# Reshaping a nanobody against glutaredoxin-2

The starting design was a nanobody set against a mostly helical face of mitochondrial glutaredoxin-2 from Endopterygota. All structures and changes in binding described here were computed, and none was measured.

Target sequence: MLNFTKENAMPTTKEEVNQLIASHSIVIFSKTSCPFCKMAKQVFHNLQKEYTAIELNERNDGDEIQSILGEMTGARTVPRVFVNGVCLGGGTDVKKLYETGELQKMF

Starting nanobody: QLQLVESGGGLVQAGGSMRLSCAASGSSSTDFTGWHRQAPGKQRELVAAILEDYPVYDDSVKGRFTISRDNTKNTVYLQMNSLKVEDTAVYYCARFGESPEARTYWGQGTQVTVSS

Predicted structure:
């Protein structure tokens, strides 16, 4: 009949990454031991905002997601931080927005 | 040539305090510096770091540990209070690049043992 198994094997796509970004108000693409990732998380915690961390080092498709984020945002480093679908950049970008009061305006 | 030398580890009773030091040579900055720890059979994990003058802490140590620095000595400190048996690990000083993909420099590690 048909080669059914190959039709069920799908790699991670831009559409799937976009769905992760769209499904949550705050999304942090992260690695668990990364100090800059912890800095971004700590900023949102200080604002009493819940965030979703996607830990790329704990996923089999982590490298694929990182490559897609590089194409989408111009940087593949972690963290990659999205608020309401808008890329804020990395941990130092988030800290800077927090220090100037601009991050607080996004809520 | 950046070198990181940890000191101050040893044996301490639970509830006690200890201060670790990380002296840097080959650099005039103490920024982007912090501590990781590794217990037997576990992965190395972040403890605390200073990133662009912003301190970060793992949740398990927040309120008990304090990271600080003395730029005149090129030294970063980790003050550890209210120590628990679970804090037993080898503590590594680390210097991070300005991005997560940049090279991290590690010290040799210092053992901290907390006895009940």
């Amino acid at each position: 009949m048909l080669n059914f198994t190959k039709e069920n094997a799908m790699p991670t796509t831009k559409e799937e990454v976009n769905q992760l970004i769209a499904s949550h108000s705050i999304v942090i693409f992260s690695k668990t031991s990364c100090p800059f990732c912890k800095m971004a998380k700590q900023v949102f915690h200080n604002l009493q905002k819940e965030y979703t961390a996607i830990e790329l080092n704990e996923r089999n498709d982590g490298d694929e997601i990182q490559s897609i984020l590089g194409e989408m945002t111009g940087a593949r480093t972690v963290p990659r931080v999205f608020v309401n679908g808008v890329c804020l950049g990395g941990g130092t970008d988030v800290k800077k927005l927090y220090e100037t009061g601009e991050l607080q305006k996004m809520f | 040539q950046l070198q990181l030398v940890e000191s101050g580890g040893g044996l301490v009773q639970a509830g006690g305090s200890m201060r670790l030091s990380c002296a840097a040579s080959g650099s005039s900055s103490t920024d982007f510096t912090g501590w990781h720890r590794q217990a037997p059979g576990k992965q190395r994990e972040l403890v605390a770091a200073i990133l662009e003058d912003y301190p970060v802490y793992d949740d398990s140590v927040k309120g008990r540990f304090t990271i600080s620095r003395d730029n005149t000595k090129n030294t970063v400190y980790l003050q550890m209070n209210s120590l628990k048996v679970e804090d037993t690990a080898v503590y590594y000083c680390a210097r991070f690049g300005e991005s997560p993909e940049a090279r991290t420099y590690w010290g040799q590690g210092t053992q901290v043992t907390v006895s009940s």

Residues are numbered sequentially along each chain, without an antibody numbering scheme. The nanobody's CDR2 loop lay across target Lys38, Met39 and Gln42 and reached over to Lys95. CDR1 touched target Phe36, CDR3 met Pro35 and Thr77, and the framework added contacts with target Ser33, Pro35 and Lys38. This design was the first baseline, the best design so far against which each step was compared.

## Step 1: E52Y+V56W+F96I+E101T

Binder Glu52 formed a salt bridge with target Lys95, and Val56 rested on target Lys38, Met39 and Gln42. Binder Phe96 and Glu101 touched target Pro35 and Thr77, respectively. When modeled, the four replacements appeared to impair binding severely. No reliable pose emerged, leaving the cause unresolved, and the baseline stayed.

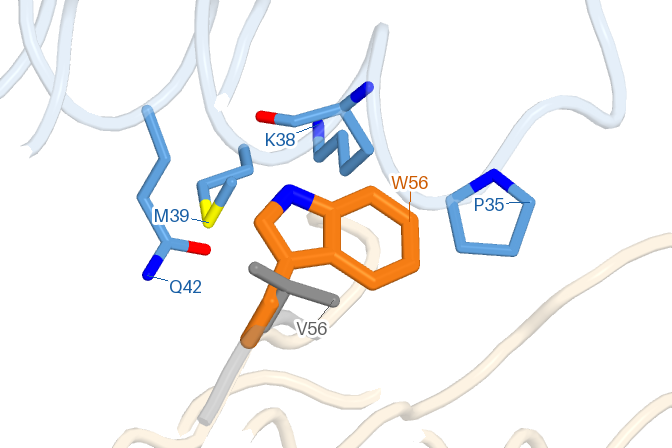
V56W on the earlier pose, with the old side chain gray, the new one orange, and target Lys38, Met39 and Gln42 blue. The close-ups each come from a single predicted structure, whose polar contacts are dashed; only those that persist from model to model count as bonds in the text.

## Step 2: L51M+E52G+F96L+E101Y

Binder Leu51 sat against target Pro35, Phe36 and Met39, while the other three positions met target Lys95, Pro35 and Thr77. This set seemed to leave predicted affinity far lower. The variant could not be placed with confidence, so no single replacement could be blamed.

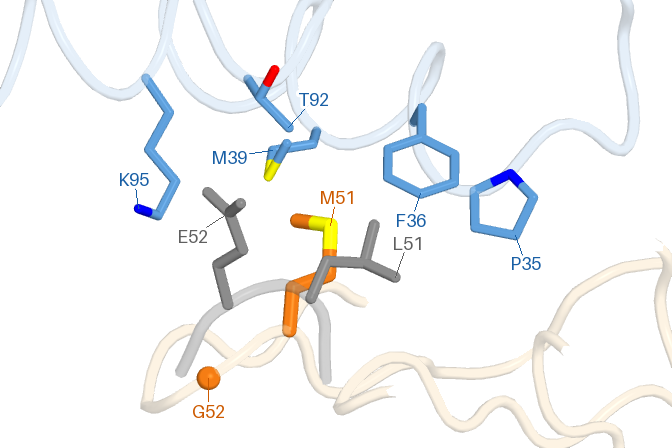
L51M+E52G on the earlier pose, near target Pro35, Phe36, Met39 and Lys95.

## Step 3: V56F+F96Y+G97I+E98Y

Binder Val56 lay on the helix bearing target Met39, Phe96 met target Pro35, and binder Gly97 and Glu98 grazed target Phe36. According to the model, the replacements likely diminished binding.

The new Tyr98 reached target Met39, Thr92 and Lys95 and hydrogen-bonded to Glu99. However, the pose shifted, parting binder Leu51 from target Pro35 and Phe36, and binder His36 from target Ser33. The added bulk may have displaced more useful contacts than it created.

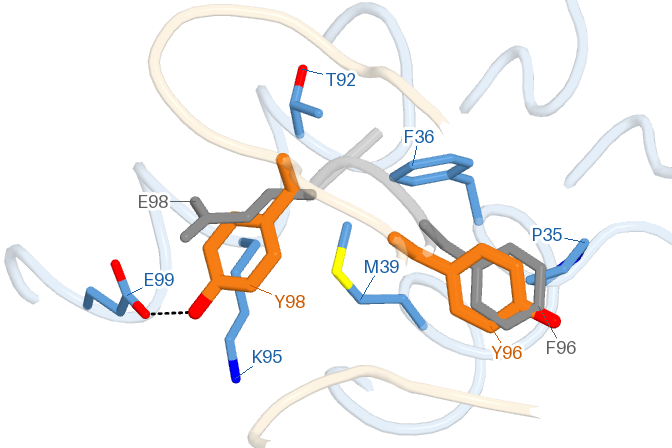
E98Y+F96Y near target Phe36, Thr92 and Glu99, with the old binder laid onto the new pose.

## Step 4: L51M+E52G+P100E+E101Y

Binder Pro100 and Glu101 both leaned on target Thr77, Leu51 covered the target's Phe36 patch, and Glu52 paired with target Lys95. In the model, this combination appeared to leave binding about the same, and it was not kept.

The new Glu100 hydrogen-bonded to target Gly91 and Thr92, and Tyr101 to target Arg80. Those gains were perhaps offset by repulsion from target Asp93 and the loss of both the salt bridge and backbone hydrogen bonds to target Gln42.

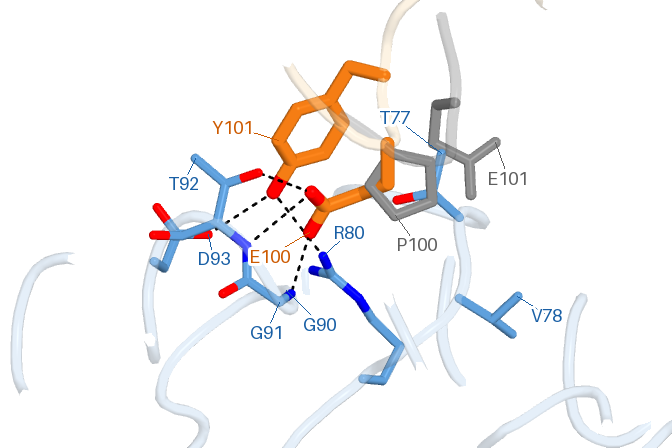
P100E+E101Y near target Arg80, Gly91, Thr92 and Asp93, with the old binder laid onto the new pose.

## Step 5: L51M+V56Q+D58Q+F96M

Binder Leu51, Val56 and Phe96 together lined the target helix from Pro35 to Gln42, and binder Asp58 brushed target Lys38. Replacing them seemed to leave computed affinity much lower. Without a dependable pose, the contacts offered no explanation.

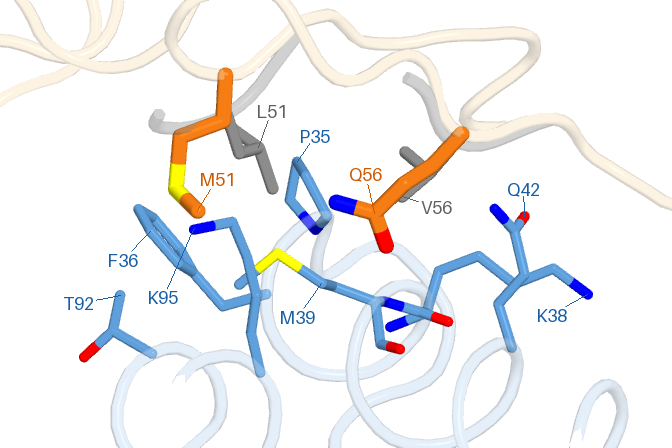
L51M+V56Q on the earlier pose, beside target Pro35, Lys38, Met39 and Gln42.

## Step 6: Y54L+V56K+D58P+E98A

Binder Tyr54 nestled against target Met39, Gln42 and Lys95 and hydrogen-bonded to Asn46. Binder Val56 and, faintly, Asp58 touched target Lys38, while Glu98 skimmed target Phe36. By the model's account, these replacements likely diminished binding greatly. No trustworthy pose resulted, so repulsion between the new Lys56 and target Lys38 remained only a possibility.

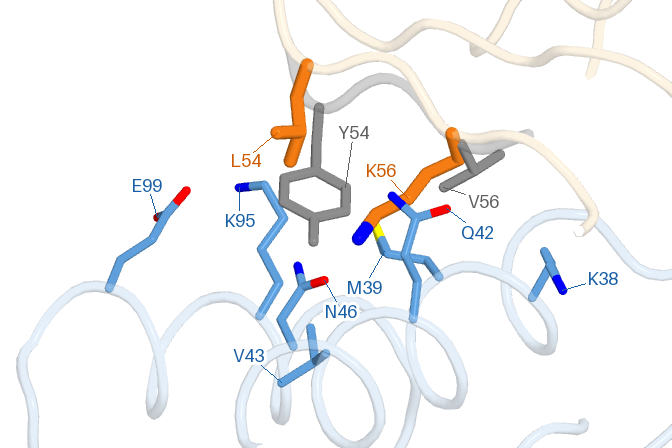
V56K+Y54L on the earlier pose, beside target Lys38, Met39, Gln42 and Asn46.

## Step 7: Y54E

This step changed only binder Tyr54, whose ring spanned target Met39, Gln42 and Lys95. The modeled glutamate appeared to impair binding. It made only glancing contact with target Lys95, and binder Tyr57 lost its backbone hydrogen bond to target Gln42. The site probably needed a broad packing surface more than a charge complementary to the lysine.

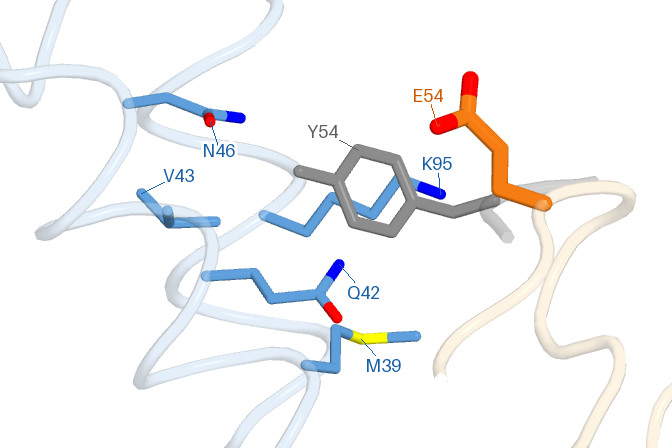
Y54E among target Met39, Gln42, Asn46 and Lys95.

## Step 8: F32M+F96L+G97S+E101Y

Binder Phe32 rested on target Phe36, which Gly97 just reached, while binder Phe96 and Glu101 met target Pro35 and Thr77. The replacements seemed to leave predicted affinity higher, and all four entered the baseline.

The new Met32 spread over target Pro35, Phe36 and Met39, and Leu96 retained target Pro35. Binder Ser97 stayed peripheral, and Tyr101 had no lasting contact. Elsewhere, binder Leu51 traded target Pro35 and Phe36 for Lys95, and Tyr54 gained target Val43. Flexible methionine may have suited the hydrophobic patch, although its contribution was not isolated.

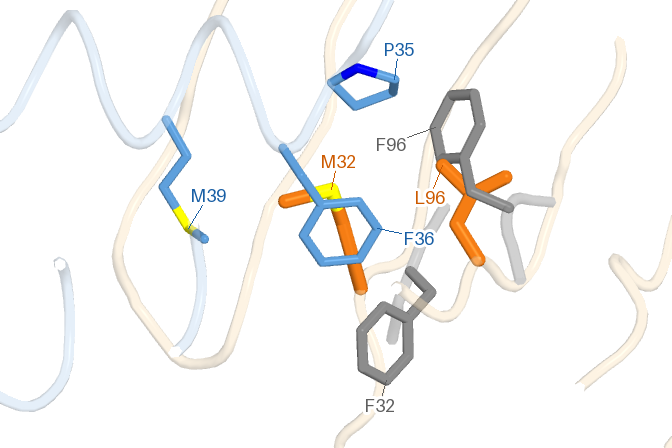
F32M+F96L against target Pro35, Phe36 and Met39.

## Step 9: E98H

In the new baseline, binder Glu98 lay against target Phe36 and Gly90, hydrogen-bonding to the backbone of Gly91 and Thr92 and to the Thr92 side chain. The model indicated that histidine likely diminished binding sharply.

His98 touched target Phe36 and Thr92 but made none of those bonds. Backbone NH groups at the start of a helix often welcome a carboxylate, a role histidine probably could not fill.

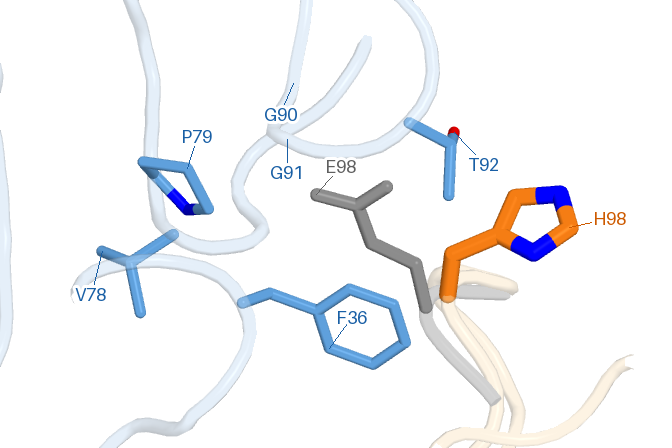
E98H beside target Phe36, Gly90, Gly91 and Thr92.

## Step 10: A49G+Y54W+Y57G+D58N

Binder Ala49 and Tyr57 lightly touched target Pro35 and Lys38, respectively. Binder Tyr54 occupied the site around target Val43, and Asp58 now formed a salt bridge with target Lys38. Modeled together, the replacements appeared to leave binding essentially unaffected and were set aside.

The new Trp54 reached target Tyr98, but the salt bridge disappeared, as did some packing by binder Met32 and Leu96. Gains and losses may have canceled.

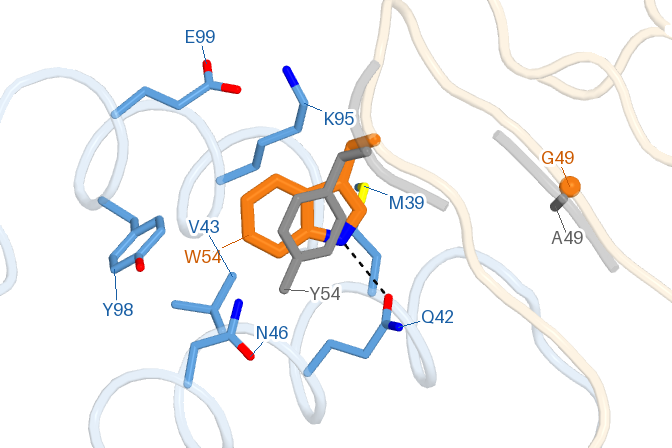
Y54W+A49G with target Met39, Gln42, Val43 and Tyr98.

## Step 11: L96I

Binder Leu96 sat on target Pro35. Its isomer seemed to leave predicted affinity about where it was. Ile96 made the same contact, suggesting that branching mattered little here, and the baseline kept leucine.

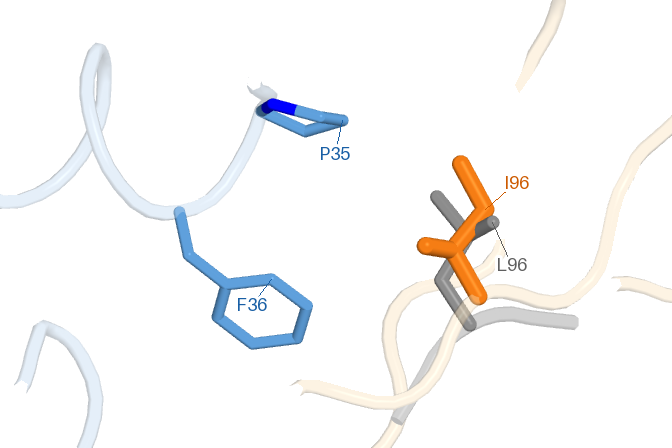
L96I next to target Pro35 and Phe36.

## Step 12: Y54N+D58N+S97T+E98D

These replacements altered the binder's ring beside target Val43, its salt bridge to Lys38, its light touch on Phe36 and its hydrogen bonds to Gly91 and Thr92. From the model's results, they likely diminished binding drastically. No convincing pose was found. Removing the ring and shortening the acid at binder position 98 were plausible causes, but could not be separated.

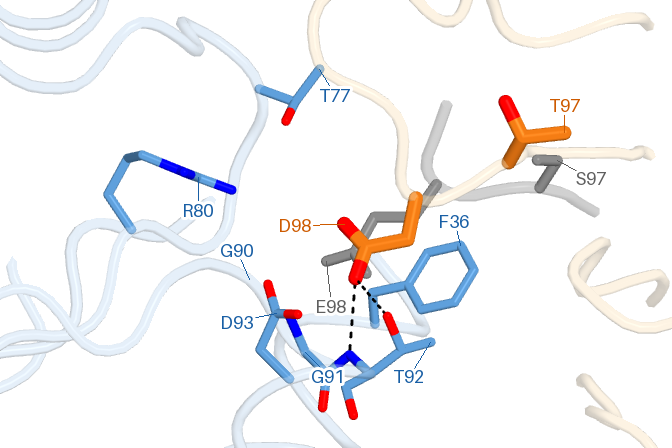
E98D+S97T on the earlier pose, near target Phe36, Gly91 and Thr92.

## Step 13: Y57D

Binder Tyr57 only brushed target Lys38. Aspartate, when modeled, appeared to leave binding much the same and was not adopted. It just grazed target Gln42, so this side chain probably contributed little in either form.

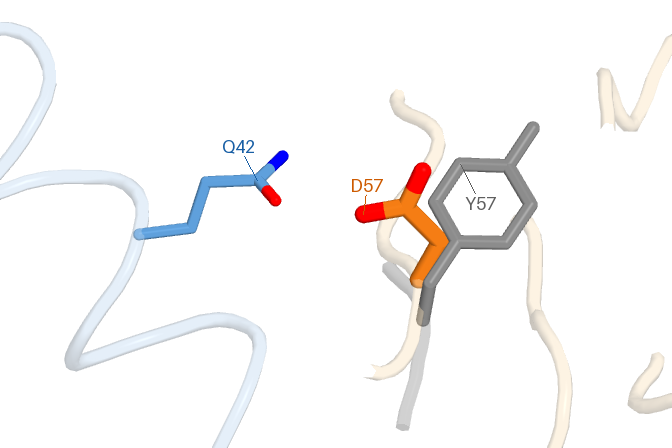
Y57D near target Gln42.

## Step 14: L51I+E52H+Y57N+P100K

Binder Leu51 touched target Met39 and Lys95, and Glu52 paired with that lysine while lying near target Glu99. Binder Tyr57 skimmed target Lys38, and Pro100 rested on target Thr77. The set seemed to leave expected affinity far lower. With the pose uncertain, the loss could not be traced to particular contacts.

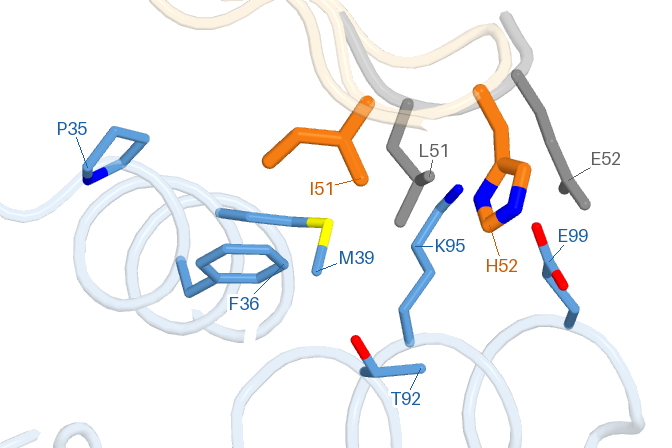
L51I+E52H on the earlier pose, near target Met39, Lys95 and Glu99.

## Step 15: M32F+E52G+L96W+T104D

Binder Met32 covered target Pro35, Phe36 and Met39, while binder Glu52 and Leu96 met target Lys95 and Pro35. Binder Thr104 had no stable partner. According to the model, the replacements likely diminished binding.

The restored Phe32 reached only target Phe36, and Trp96 stayed on target Pro35. Although several starting contacts returned, salt bridges to target Lys95 and Lys38 vanished, as did packing on Val43, which together may explain the decline.

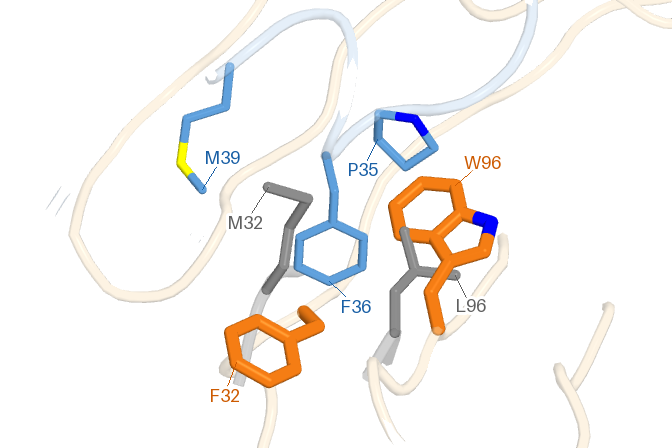
M32F+L96W against target Pro35, Phe36 and Met39.

## Step 16: Y54F

Binder Tyr54 contacted target Met39, Gln42, Val43 and Lys95 and hydrogen-bonded to Asn46. Removing its hydroxyl in the model appeared to enhance binding, and Y54F joined the baseline.

Phe54 gave up the hydrogen bond, kept the packing and added target Tyr98. A plain ring may have settled better into this partly hydrophobic site, even though binder Asp53 now lay near the like-charged target Glu99.

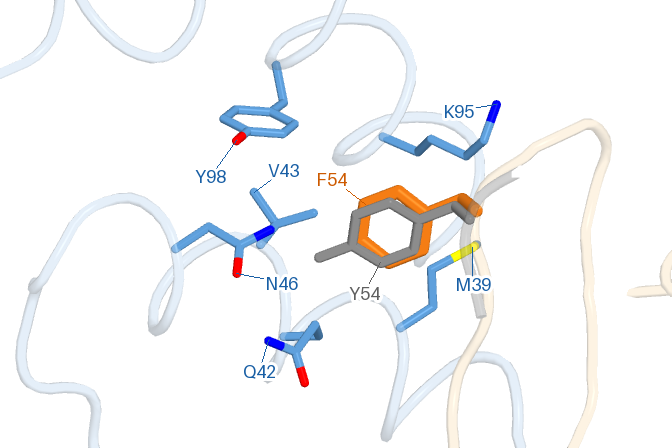
Y54F among target Met39, Val43, Asn46, Lys95 and Tyr98.

## Step 17: T30K+M32F+F54Y+L96F

Binder Thr30 had no persistent contact, Met32 and Leu96 shared the patch around target Pro35, and Phe54 extended to target Tyr98. These replacements seemed to leave predicted affinity roughly unchanged, so the baseline stood.

The restored Tyr54 packed less widely, and binder Glu52 lost its salt bridge. In possible compensation, binder Phe96 added target Phe36, and the framework gained contacts with target Ser33. Binder Phe32 covered the same residues as methionine had, while Lys30 scarcely reached target Phe36.

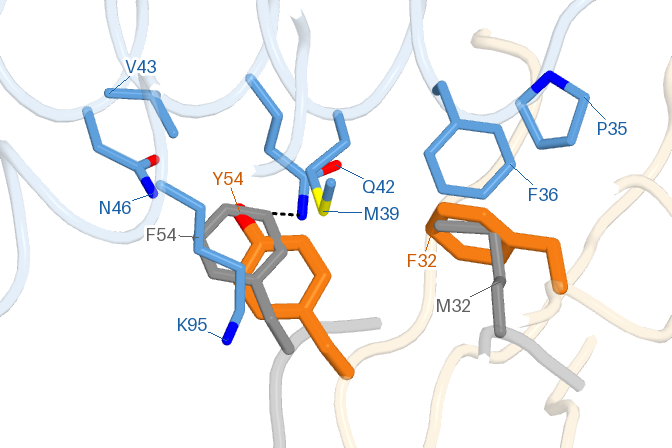
F54Y+M32F with target Pro35, Phe36, Met39, Gln42 and Lys95.

## Step 18: M32F+E52G+D53S+S97G

Binder Met32 covered the patch around target Phe36, with Ser97 at its edge. Binder Glu52 and Asp53 both lay near target Glu99, and Glu52 also paired with target Lys95. The model suggested that this set likely diminished binding.

Binder Phe32 preserved the patch contacts, but Gly52 and Ser53 held nothing, and packing on target Tyr98 and by binder Leu96 was lost. Relieving the repulsion apparently did not make up for these losses and the missing salt bridge.

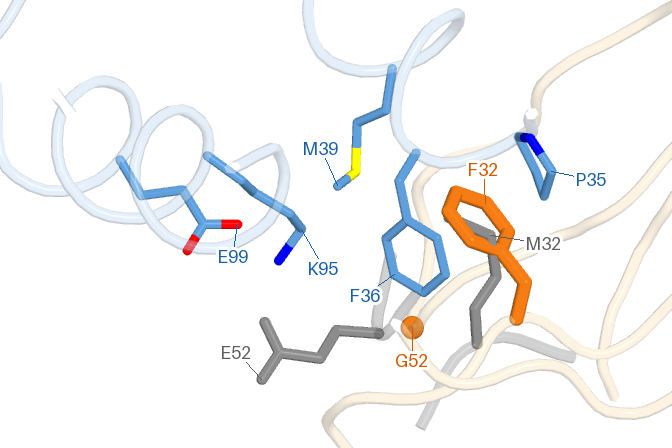
M32F+E52G with target Phe36, Met39, Lys95 and Glu99.

## The resulting design and what the target wants

The best design came from step 16 and carried F32M+Y54F+F96L+G97S+E101Y. It was predicted to bind far better than the start, with a confidently modeled interface.

Final sequence: QLQLVESGGGLVQAGGSMRLSCAASGSSSTDMTGWHRQAPGKQRELVAAILEDFPVYDDSVKGRFTISRDNTKNTVYLQMNSLKVEDTAVYYCARLSESPYARTYWGQGTQVTVSS

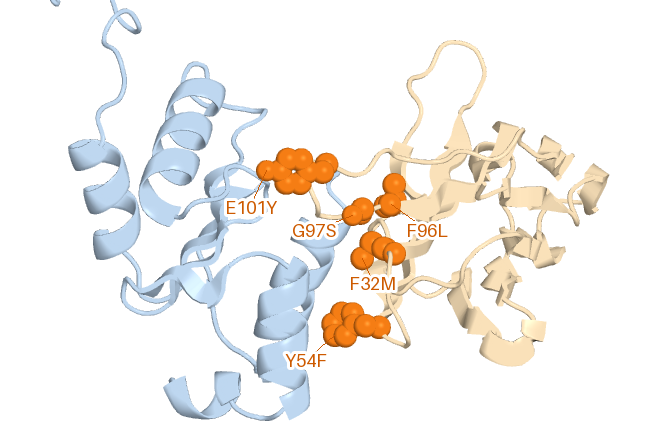
The final complex, with the target pale blue, the binder pale orange and side chains that differ from the start as orange spheres.

The predictions most clearly favored two binder features, each tested by single replacements. One was glutamate at position 98, hydrogen-bonding to target Gly91 and Thr92. The other was an aromatic ring at position 54, preferably phenylalanine, among target Met39, Gln42, Val43, Lys95 and Tyr98.

Less directly, they favored hydrophobic side chains at binder positions 32, 51, 56 and 96, along the target helix from Pro35 to Met39. Methionine or phenylalanine could serve at 32, and leucine or isoleucine at 96. Binder Glu52 seemed worth keeping opposite target Lys95, although it was only ever changed in combination, whereas binder position 57 tolerated even aspartate.

The predictions argued against histidine at binder position 98, a small polar or acidic residue at 54, and loading the interface with several bulky side chains at once. Extra hydrogen bonds offered no clear predicted benefit when established contacts were lost along the way.